Side-chain requirements of a helical minibinder against RusA

An exposed strand poses a mixed chemical problem for a helical binder: its side chains offer nonpolar surface to cover, while its backbone needs hydrogen-bond partners that a helix, with its own backbone largely satisfied, must supply mainly through side chains. The site studied here combined such a strand with a neighbouring helix and loops. It belonged to the crossover junction endodeoxyribonuclease RusA from Gammaproteobacteria, an enzyme that resolves Holliday junctions.

Target sequence: MYRLVLPFPPSNNTYYRHVDNKVVLSKKGRLYKADVAKVLESYGYARLMIDKPVICRLELYRPDKKKKWDSDNYFKGVYDSLSHAGFWVDDHLVVESQARKMEPDGLGRVVVNVDYDMGNTF

The starting design was a 64-residue helical minibinder: MSEKIKELKKILKELEKIEKEAVKFARANKKISKVDAMVILQAVANLIQLVEEMIKEEEEKEQQ

Backbone model:
């Protein structure tokens, strides 16, 4: 079980941009990805290369008091950044994703809970 | 419940209070970067996880 404390992510639509019929990483996306790599390196979770199925749950603490927003718009930036830092081999390993809105407390962040999936049962 | 488990649970409650104080400190201190704030909060989360693992190990010993 891993519990990661990361900066609040840009939304999926902010993490990527559309330029001339291509999808590219935005400036905010590049900065977020770099910040995540620094944080994971600092506490030794970079390059773990988890290679087994996982369940991933996000706890989203907004940095502002915005009341109308979609909790499912924040997975891509987090997952891409964790893949880049080498926390897991590839985010296709995530077999279940959950996001929960947390009461804002003035410090924007995402807490990422990662557990090994104990199995698919029919 | 063993005395060791009770003491570990007391420590866990104190660490949870420290976590809340660390959030308040990071929120109030504009001189700390968001990366540094996350690193500090991660250190507290790691201590909490360590104590939780110690409790689990002691509970498993009681099942033997």
């Amino acid at each position: 079980m891993y519990r990661l404390v990361l900066p609040f992510p840009p939304s999926n639509n902010t993490y990527y941009r559309h330029v001339d019929n291509k999808v590219v990483l935005s400036k905010k996306g590049r900065l977020y990805k770099a910040d995540v790599a620094k944080v994971l390196e600092s506490y030794g979770y970079a390059r773990l290369m988890i290679d087994k199925p996982v369940i991933c749950r996000l706890e989203l603490y907004r940095p502002d008091k915005k009341k109308k927003w979609d909790s499912d718009n924040y997975f891509k930036g987090v997952y891409d950044s964790l893949s880049h830092a080498g926390f897991w081999v590839d985010d296709h390993l995530v077999v279940e994703s959950q996001a929960r809105k947390m009461e804002p407390d003035g410090l924007g962040r995402v807490v990422v809970n990662v557990d090994y999936d104990m199995g698919n049962t029919f | 419940m063993s005395e060791k488990i009770k003491e570990l649970k007391k420590i866990l409650k104190e660490l949870e209070k420290i976590e809340k104080e660390a959030v308040k400190f990071a929120r109030a201190n504009k001189k700390i970067s968001k990366v540094d704030a996350m690193v500090i909060l991660q250190a507290v989360a790691n201590l909490i996880q360590l104590v939780e693992e110690m409790i689990k190990e002691e509970e498993e010993k009681e099942q033997q």

All structures and binding effects described here were computed, and none was measured in a laboratory. At each step a script mutated the incumbent, meaning the best design so far, and the variant was compared with it. Mutated positions always refer to the binder.

Step 1. The mutation was Q to M at position 49, in the second helix, where the glutamine had hydrogen-bonded to the backbone of target M1. The predicted outcome was a gain in binding, and the variant became the incumbent. The methionine lay against target Y2 and R3, while binder Q42 gained contact with target L4 and binder N46 a hydrogen bond to target Y45. The original hydrogen bond was evidently dispensable, and the benefit may have come partly from these neighbouring adjustments.

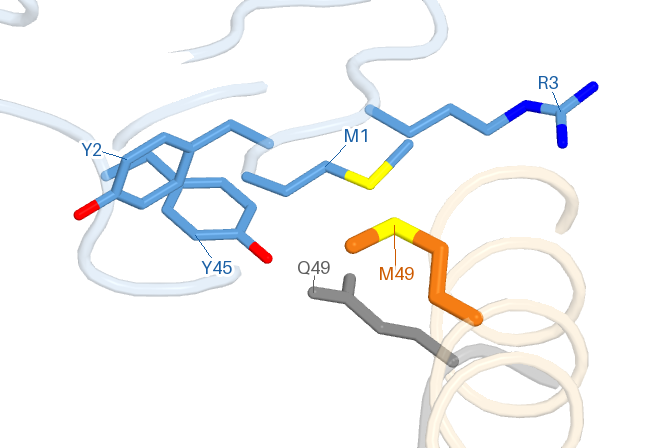
Q to M at position 49 beside target M1, Y2, R3 and Y45, with the old side chain in gray, the new one in orange and target residues in blue. These views use one predicted model apiece and draw its polar contacts as dashes; only those that persist from model to model count as bonds in the text.

Step 2. E to R at position 60 reversed a charge late in the second helix, where the glutamate had no lasting contact with the target. The variant was modelled as an equivalent binder and was not kept. The arginine also found no partner, which probably explained the indifference, although binder K34 came to touch target P7.

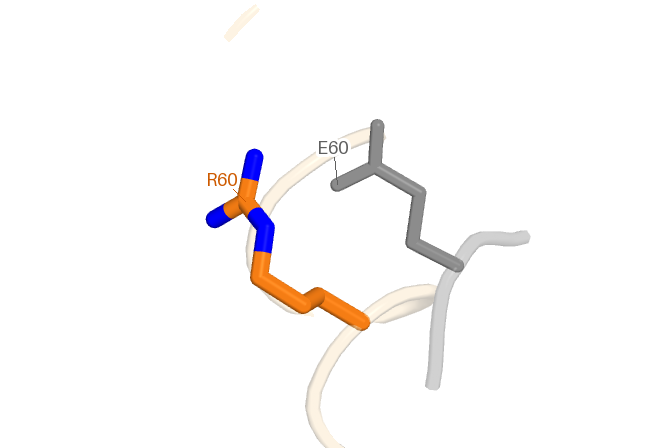
E to R at position 60, with no target residue near enough to be drawn.

Step 3. Three mutations were combined: V to I at position 39, K to Y at position 56 and E to R at position 60. Only the valine had engaged the target, resting against its V39, S42 and Y43 and hydrogen-bonding to Y43 through the backbone. The variant was predicted to be superior, and all three were carried forward. Isoleucine kept the same partners, while positions 56 and 60 still had none. Binder E19 gained a salt bridge to target R3, and binder V23 and V35 reached target R109 and K38, respectively. A snugger fit from isoleucine's extra carbon was plausible, but this step did not isolate it.

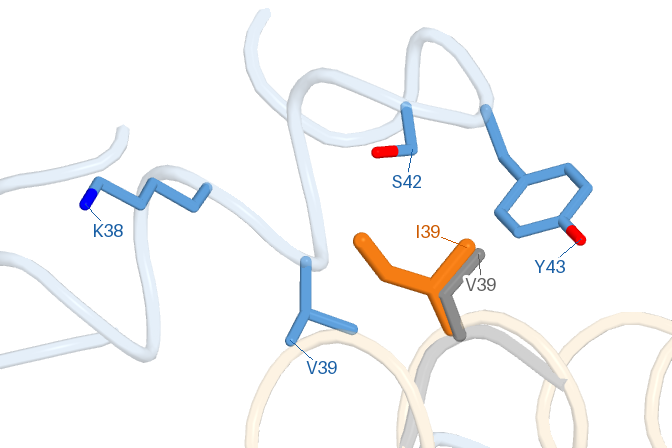
V to I at position 39, with target K38, V39, S42 and Y43.

Step 4. A to Q at position 26, in the first helix, accompanied L to I at position 41, in the second. The alanine had grazed target L107, and the leucine had rested on target V5. The target was expected to be bound about as well as before, so the incumbent stayed. Both contacts persisted, suggesting that position 26 was peripheral and that either aliphatic isomer could cover V5.

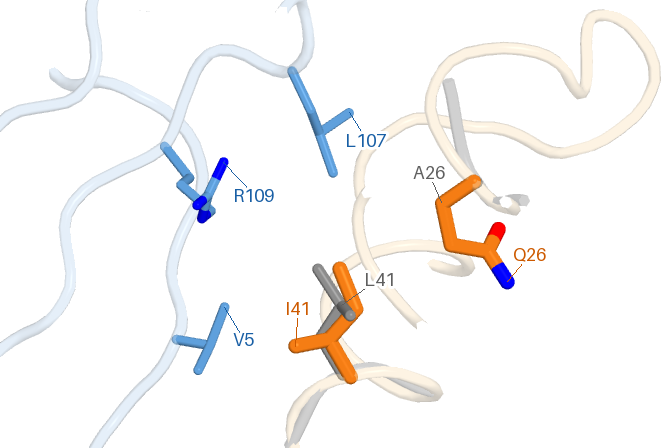
L to I at position 41 and A to Q at position 26, with target V5, L107 and R109.

Step 5. L to F at position 41 was paired with E to Q at position 53, replacing residues that had touched target V5 and M1, respectively. Computed binding was reduced, and the pair was discarded. The phenylalanine reached target L107 as well as V5, binder M38 lost L107, and the glutamine only brushed M1. The ring may have displaced M38, although either mutation could have contributed.

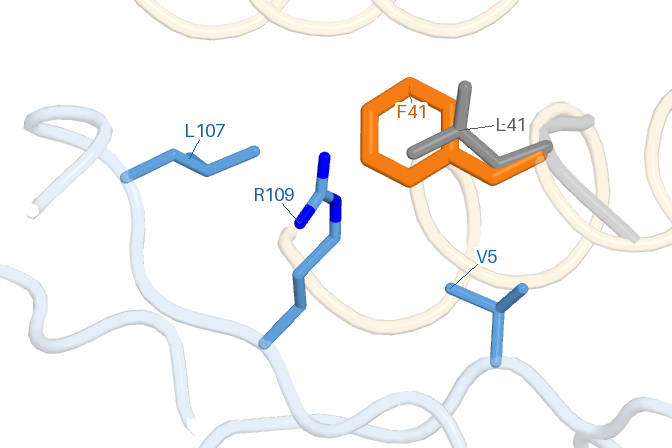
L to F at position 41, with target V5, L107 and R109.

Step 6. I to F at position 39 replaced the isoleucine seated against V39, S42 and Y43 of the target helix. The outcome was a large predicted loss of binding, and the incumbent remained. The phenylalanine kept S42 and Y43 but lost target V39 and the backbone hydrogen bond. The contacts that binder E19, V23 and V35 had gained in step 3 also vanished. The ring was probably too bulky and shifted the whole binder.

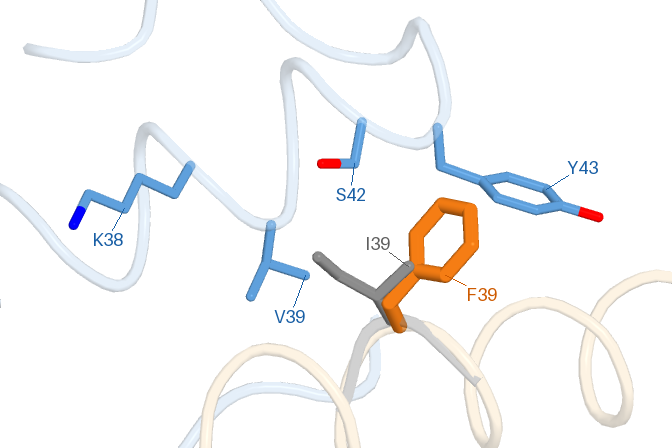
I to F at position 39, with target K38, V39, S42 and Y43.

Step 7. The mutations were V to Y at position 23, A to Y at position 26 and Q to V at position 42. The valine had lain against target L107 and R109, and the alanine had skimmed L107. The glutamine had hydrogen-bonded to the backbone of target R3 and V5 and touched L4, Y43 and Y45. The variant was modelled as a far poorer binder and was rejected. No reliable binding arrangement emerged. Valine cannot reproduce an amide's hydrogen bonds to the strand, but crowding by two tyrosines was also a possible cause.

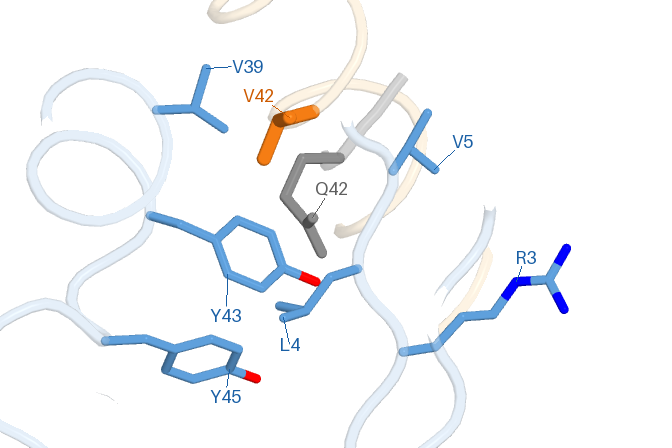
Q to V at position 42, with target R3, L4, V5, V39, Y43 and Y45.

Step 8. A to K at position 26 lengthened a side chain that had scarcely reached target L107. Predicted binding was on par with the incumbent, which was retained. The lysine leaned on L107, and a salt bridge to target R3 formed from binder E52 while that from E19 disappeared. Binder V23 and A45 also lost contacts, so gains and losses may have cancelled.

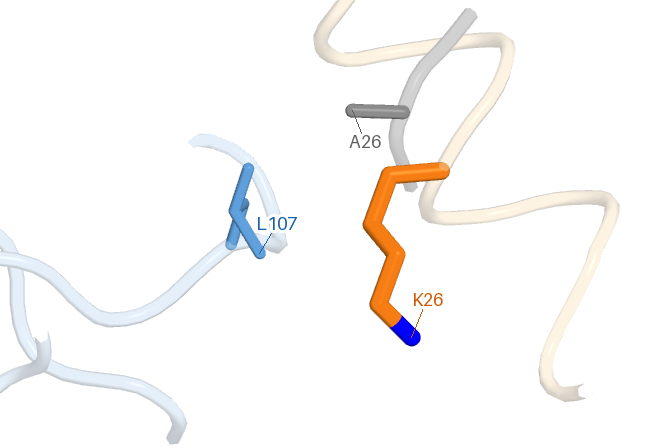
A to K at position 26, with target L107.

Step 9. A to R at position 45 altered a second-helix residue that had sat against target R3. The target was expected to be bound far less well, and the mutation was dropped. The binder could no longer be placed with confidence. A long cationic side chain probably lacked room against the strand and would also have faced the positive charge of R3.

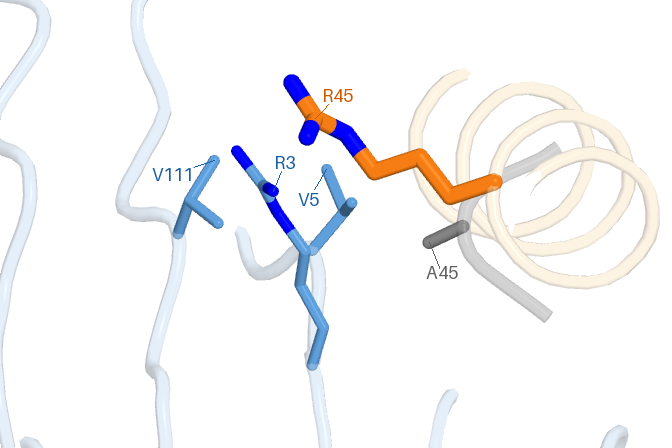
A to R at position 45, with target R3, V5 and V111.

Step 10. M to Q at position 38, N to F at position 46 and E to V at position 53 were introduced together. The methionine had touched target V5, L6, P7, L107 and R109, the asparagine had hydrogen-bonded to target Y45, and the glutamate had rested on target M1. Computed binding was sharply reduced, and none was kept. The model gave no dependable arrangement. A polar amide in a largely nonpolar patch and the removal of a hydrogen-bonding group were both plausible causes.

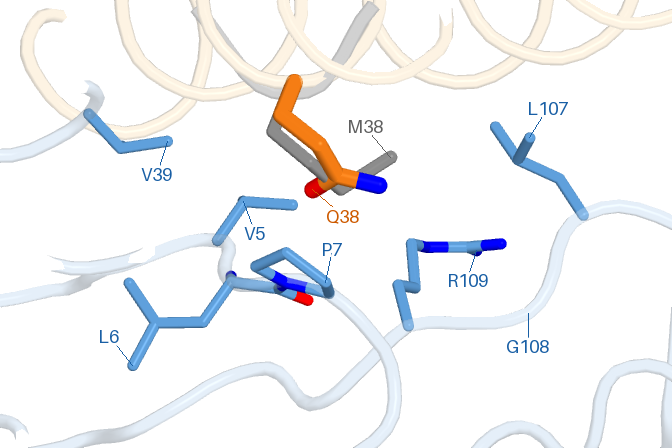
M to Q at position 38, with target V5, L6, P7, V39, L107, G108 and R109.

Step 11. M to E at position 38 changed only the methionine that spanned the target's strand and its L107 and R109. The predicted outcome was a large loss of binding, leaving the incumbent in place. Again no convincing complex was obtained. Burying a carboxylate among V5, L6 and P7 presumably cost more than nearby R109 could repay. This result, consistent with step 10, suggested that the position needed a nonpolar side chain.

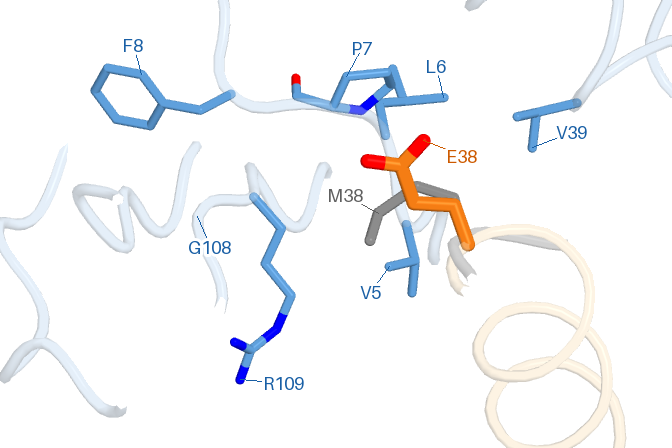
M to E at position 38, with target V5, L6, P7, F8, V39, G108 and R109.

Step 12. M to A at position 49 was combined with E to M at position 52. The old methionine had touched target Y2, R3 and Y45, and the glutamate target M1. The variant was modelled as a better binder and became the incumbent. The alanine only grazed M1 and R3, the new methionine lay on M1, and binder I48 gained contact with R3. A long side chain at position 49 was thus unnecessary here. Moving the methionine one helical turn may have let the helix settle closer, though neither mutation was tested alone.

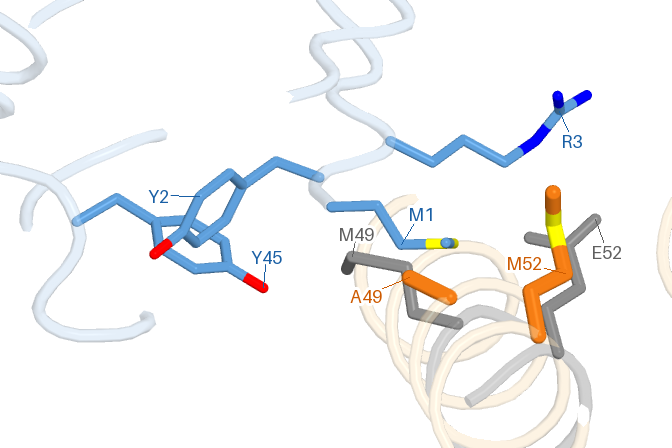
M to A at position 49 and E to M at position 52, with target M1, Y2, R3 and Y45.

Step 13. The mutations were E to Q at position 19, V to L at position 23 and Y to F at position 56. The glutamate had formed a salt bridge with target R3, the valine had touched target L107 and R109, and the tyrosine had by now reached target M1. The variant was predicted to be far inferior and was discarded. Positions 19 and 56 disengaged, and the leucine made only glancing contacts. Binder I48, M52 and E53 also lost their partners. These conservative substitutions seemed jointly to loosen both ends of the interface.

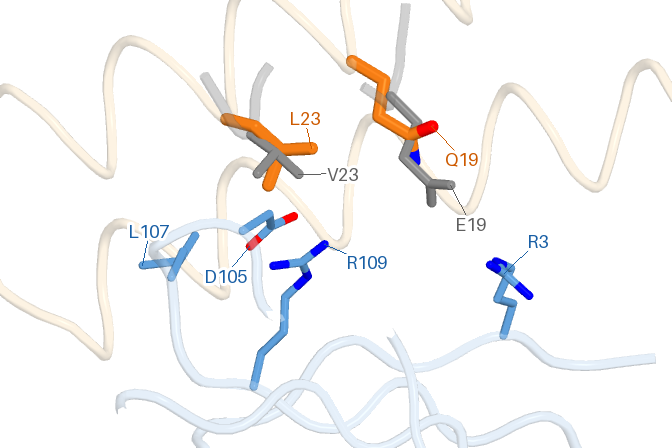
V to L at position 23 and E to Q at position 19, with target R3, D105, L107 and R109.

Step 14. R to E at position 27, A to L at position 45 and M to L at position 52 were made together. The arginine had hydrogen-bonded to the backbone of target D105 and touched G106, while the alanine and methionine had met target R3 and M1, respectively. Much weaker binding was expected, so the incumbent stayed. The glutamate kept only G106, L45 shifted to target V5, L52 lost contact, and the salt bridge from binder E19 broke. An acid near D105 and added bulk against the strand may each have been costly.

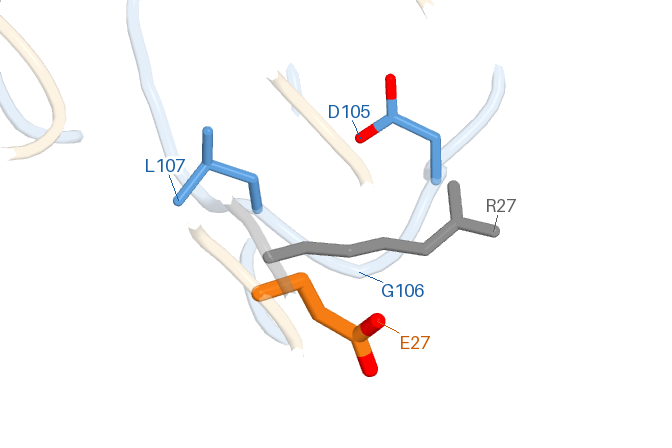
R to E at position 27, with target D105, G106 and L107.

Step 15. L to Y at position 41, N to D at position 46 and Y to V at position 56 replaced residues touching target V5, Y45 and M1, respectively. Computed binding was essentially unchanged, and the variant was not adopted. The tyrosine covered target V5, L107 and R109 and hydrogen-bonded to R109, the aspartate preserved the bond to Y45, and the valine brushed M1. Binder M38 lost target V5, and binder V35 lost target D35 and K38. As in step 5, a ring at position 41 seemed to compete with M38, perhaps offset here by the new hydrogen bond.

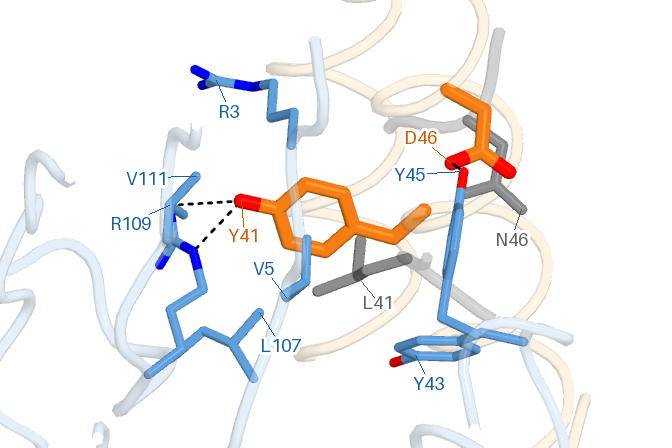
L to Y at position 41 and N to D at position 46, with target R3, V5, Y43, Y45, L107, R109 and V111.

Step 16. The mutations were V to F at position 23, R to Q at position 27 and L to S at position 41. The old residues had engaged the target's L107 and R109, its D105 and G106, and its V5, respectively. A loss of binding was predicted, and the set was rejected. The phenylalanine kept both partners, but binder M38 lost them, the glutamine disengaged and the serine hardly reached V5. A new salt bridge from binder K20 to target D105 apparently did not compensate.

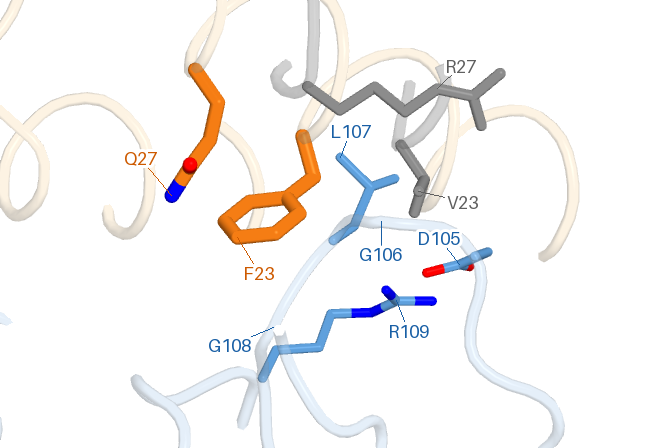
V to F at position 23 and R to Q at position 27, with target D105, G106, L107, G108 and R109.

Step 17. V to I at position 23 accompanied I to N at position 39. The valine had met target L107 and R109, and the isoleucine target V39, S42 and Y43. The variant was modelled as a much poorer binder and was not kept. I23 retained only R109, and N39 exchanged its packing for a hydrogen bond to S42, while binder V35 lost its hold on the target helix. Lost nonpolar contact at position 39 was a likely cause, although its effect was not isolated.

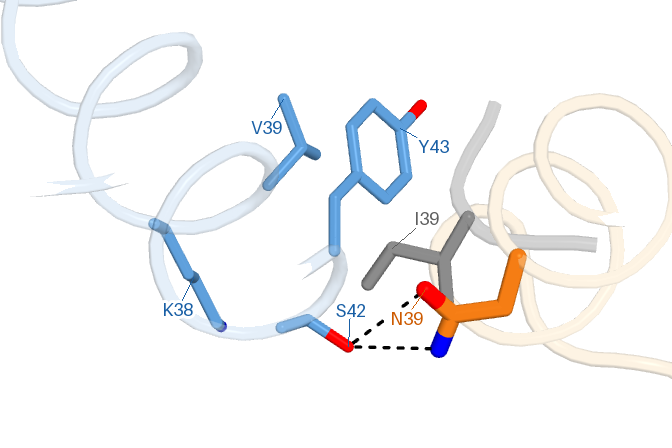
I to N at position 39, with target K38, V39, S42 and Y43.

Step 18. Y to K at position 56 restored the starting residue where the tyrosine had rested on target M1. The variant was predicted to be on par with the incumbent, which stood. The lysine still touched M1 and added a salt bridge to target D115, perhaps too exposed to matter. This tolerance pointed indirectly to I39 as the useful mutation in step 3.

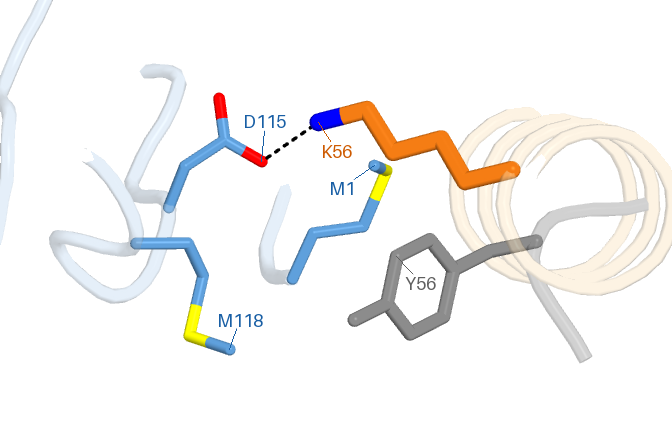
Y to K at position 56, with target M1, D115 and M118.

Step 19. E to Q at position 53 neutralised a residue that had hydrogen-bonded to the backbone of target M1. The target was expected to be bound equally well, and the mutation was not retained. The glutamine preserved the bond, which apparently required no charge. The loss in step 5 was therefore more likely due to F41, although the background had since changed.

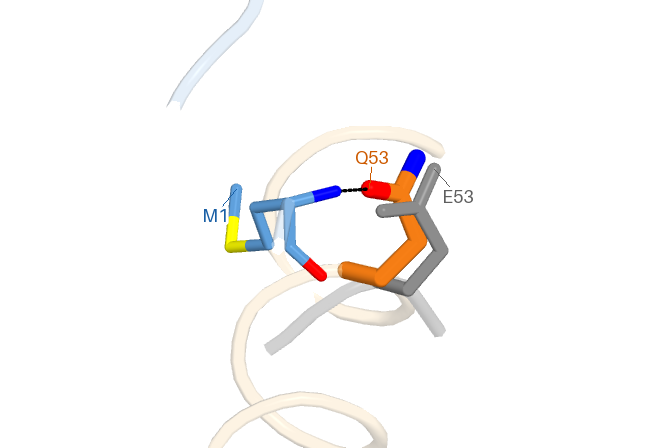
E to Q at position 53, with target M1.

The best design overall was the one from step 12: MSEKIKELKKILKELEKIEKEAVKFARANKKISKVDAMIILQAVANLIALVMEMIYEEERKEQQ

It differed from the start by I39, A49, M52, Y56 and R60, and was predicted to bind far better, with a confidently modelled interface.

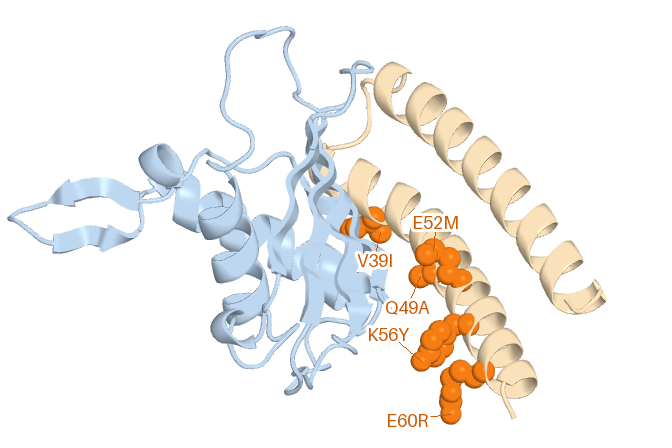
The whole final complex, with the target in pale blue, the binder in pale orange and side chains that differ from the start as orange spheres.

For this target, the predictions favored an interface centred on the binder's second helix. It called for a flexible nonpolar methionine at position 38, spanning target V5, P7 and L107, a branched aliphatic residue at position 39 against the target helix, and a small residue at position 45 facing target R3. Leucine or isoleucine sufficed at position 41. Evidence from combined mutations also supported Q42 for bonding to the strand backbone, a hydrogen-bonding residue at position 46, and A49 with M52 near the target's N terminus. On similar evidence, the first helix was best left with E19 opposite target R3, a compact V23 and R27 at the target's D105 loop.

Positions 26, 53, 56 and 60 tolerated the single substitutions tried. The predictions disfavored polar or acidic side chains at position 38, aromatic or polar ones at position 39, bulk or positive charge at position 45, and enlargements at positions 23 and 41 that drew M38 away from its partners without compensation.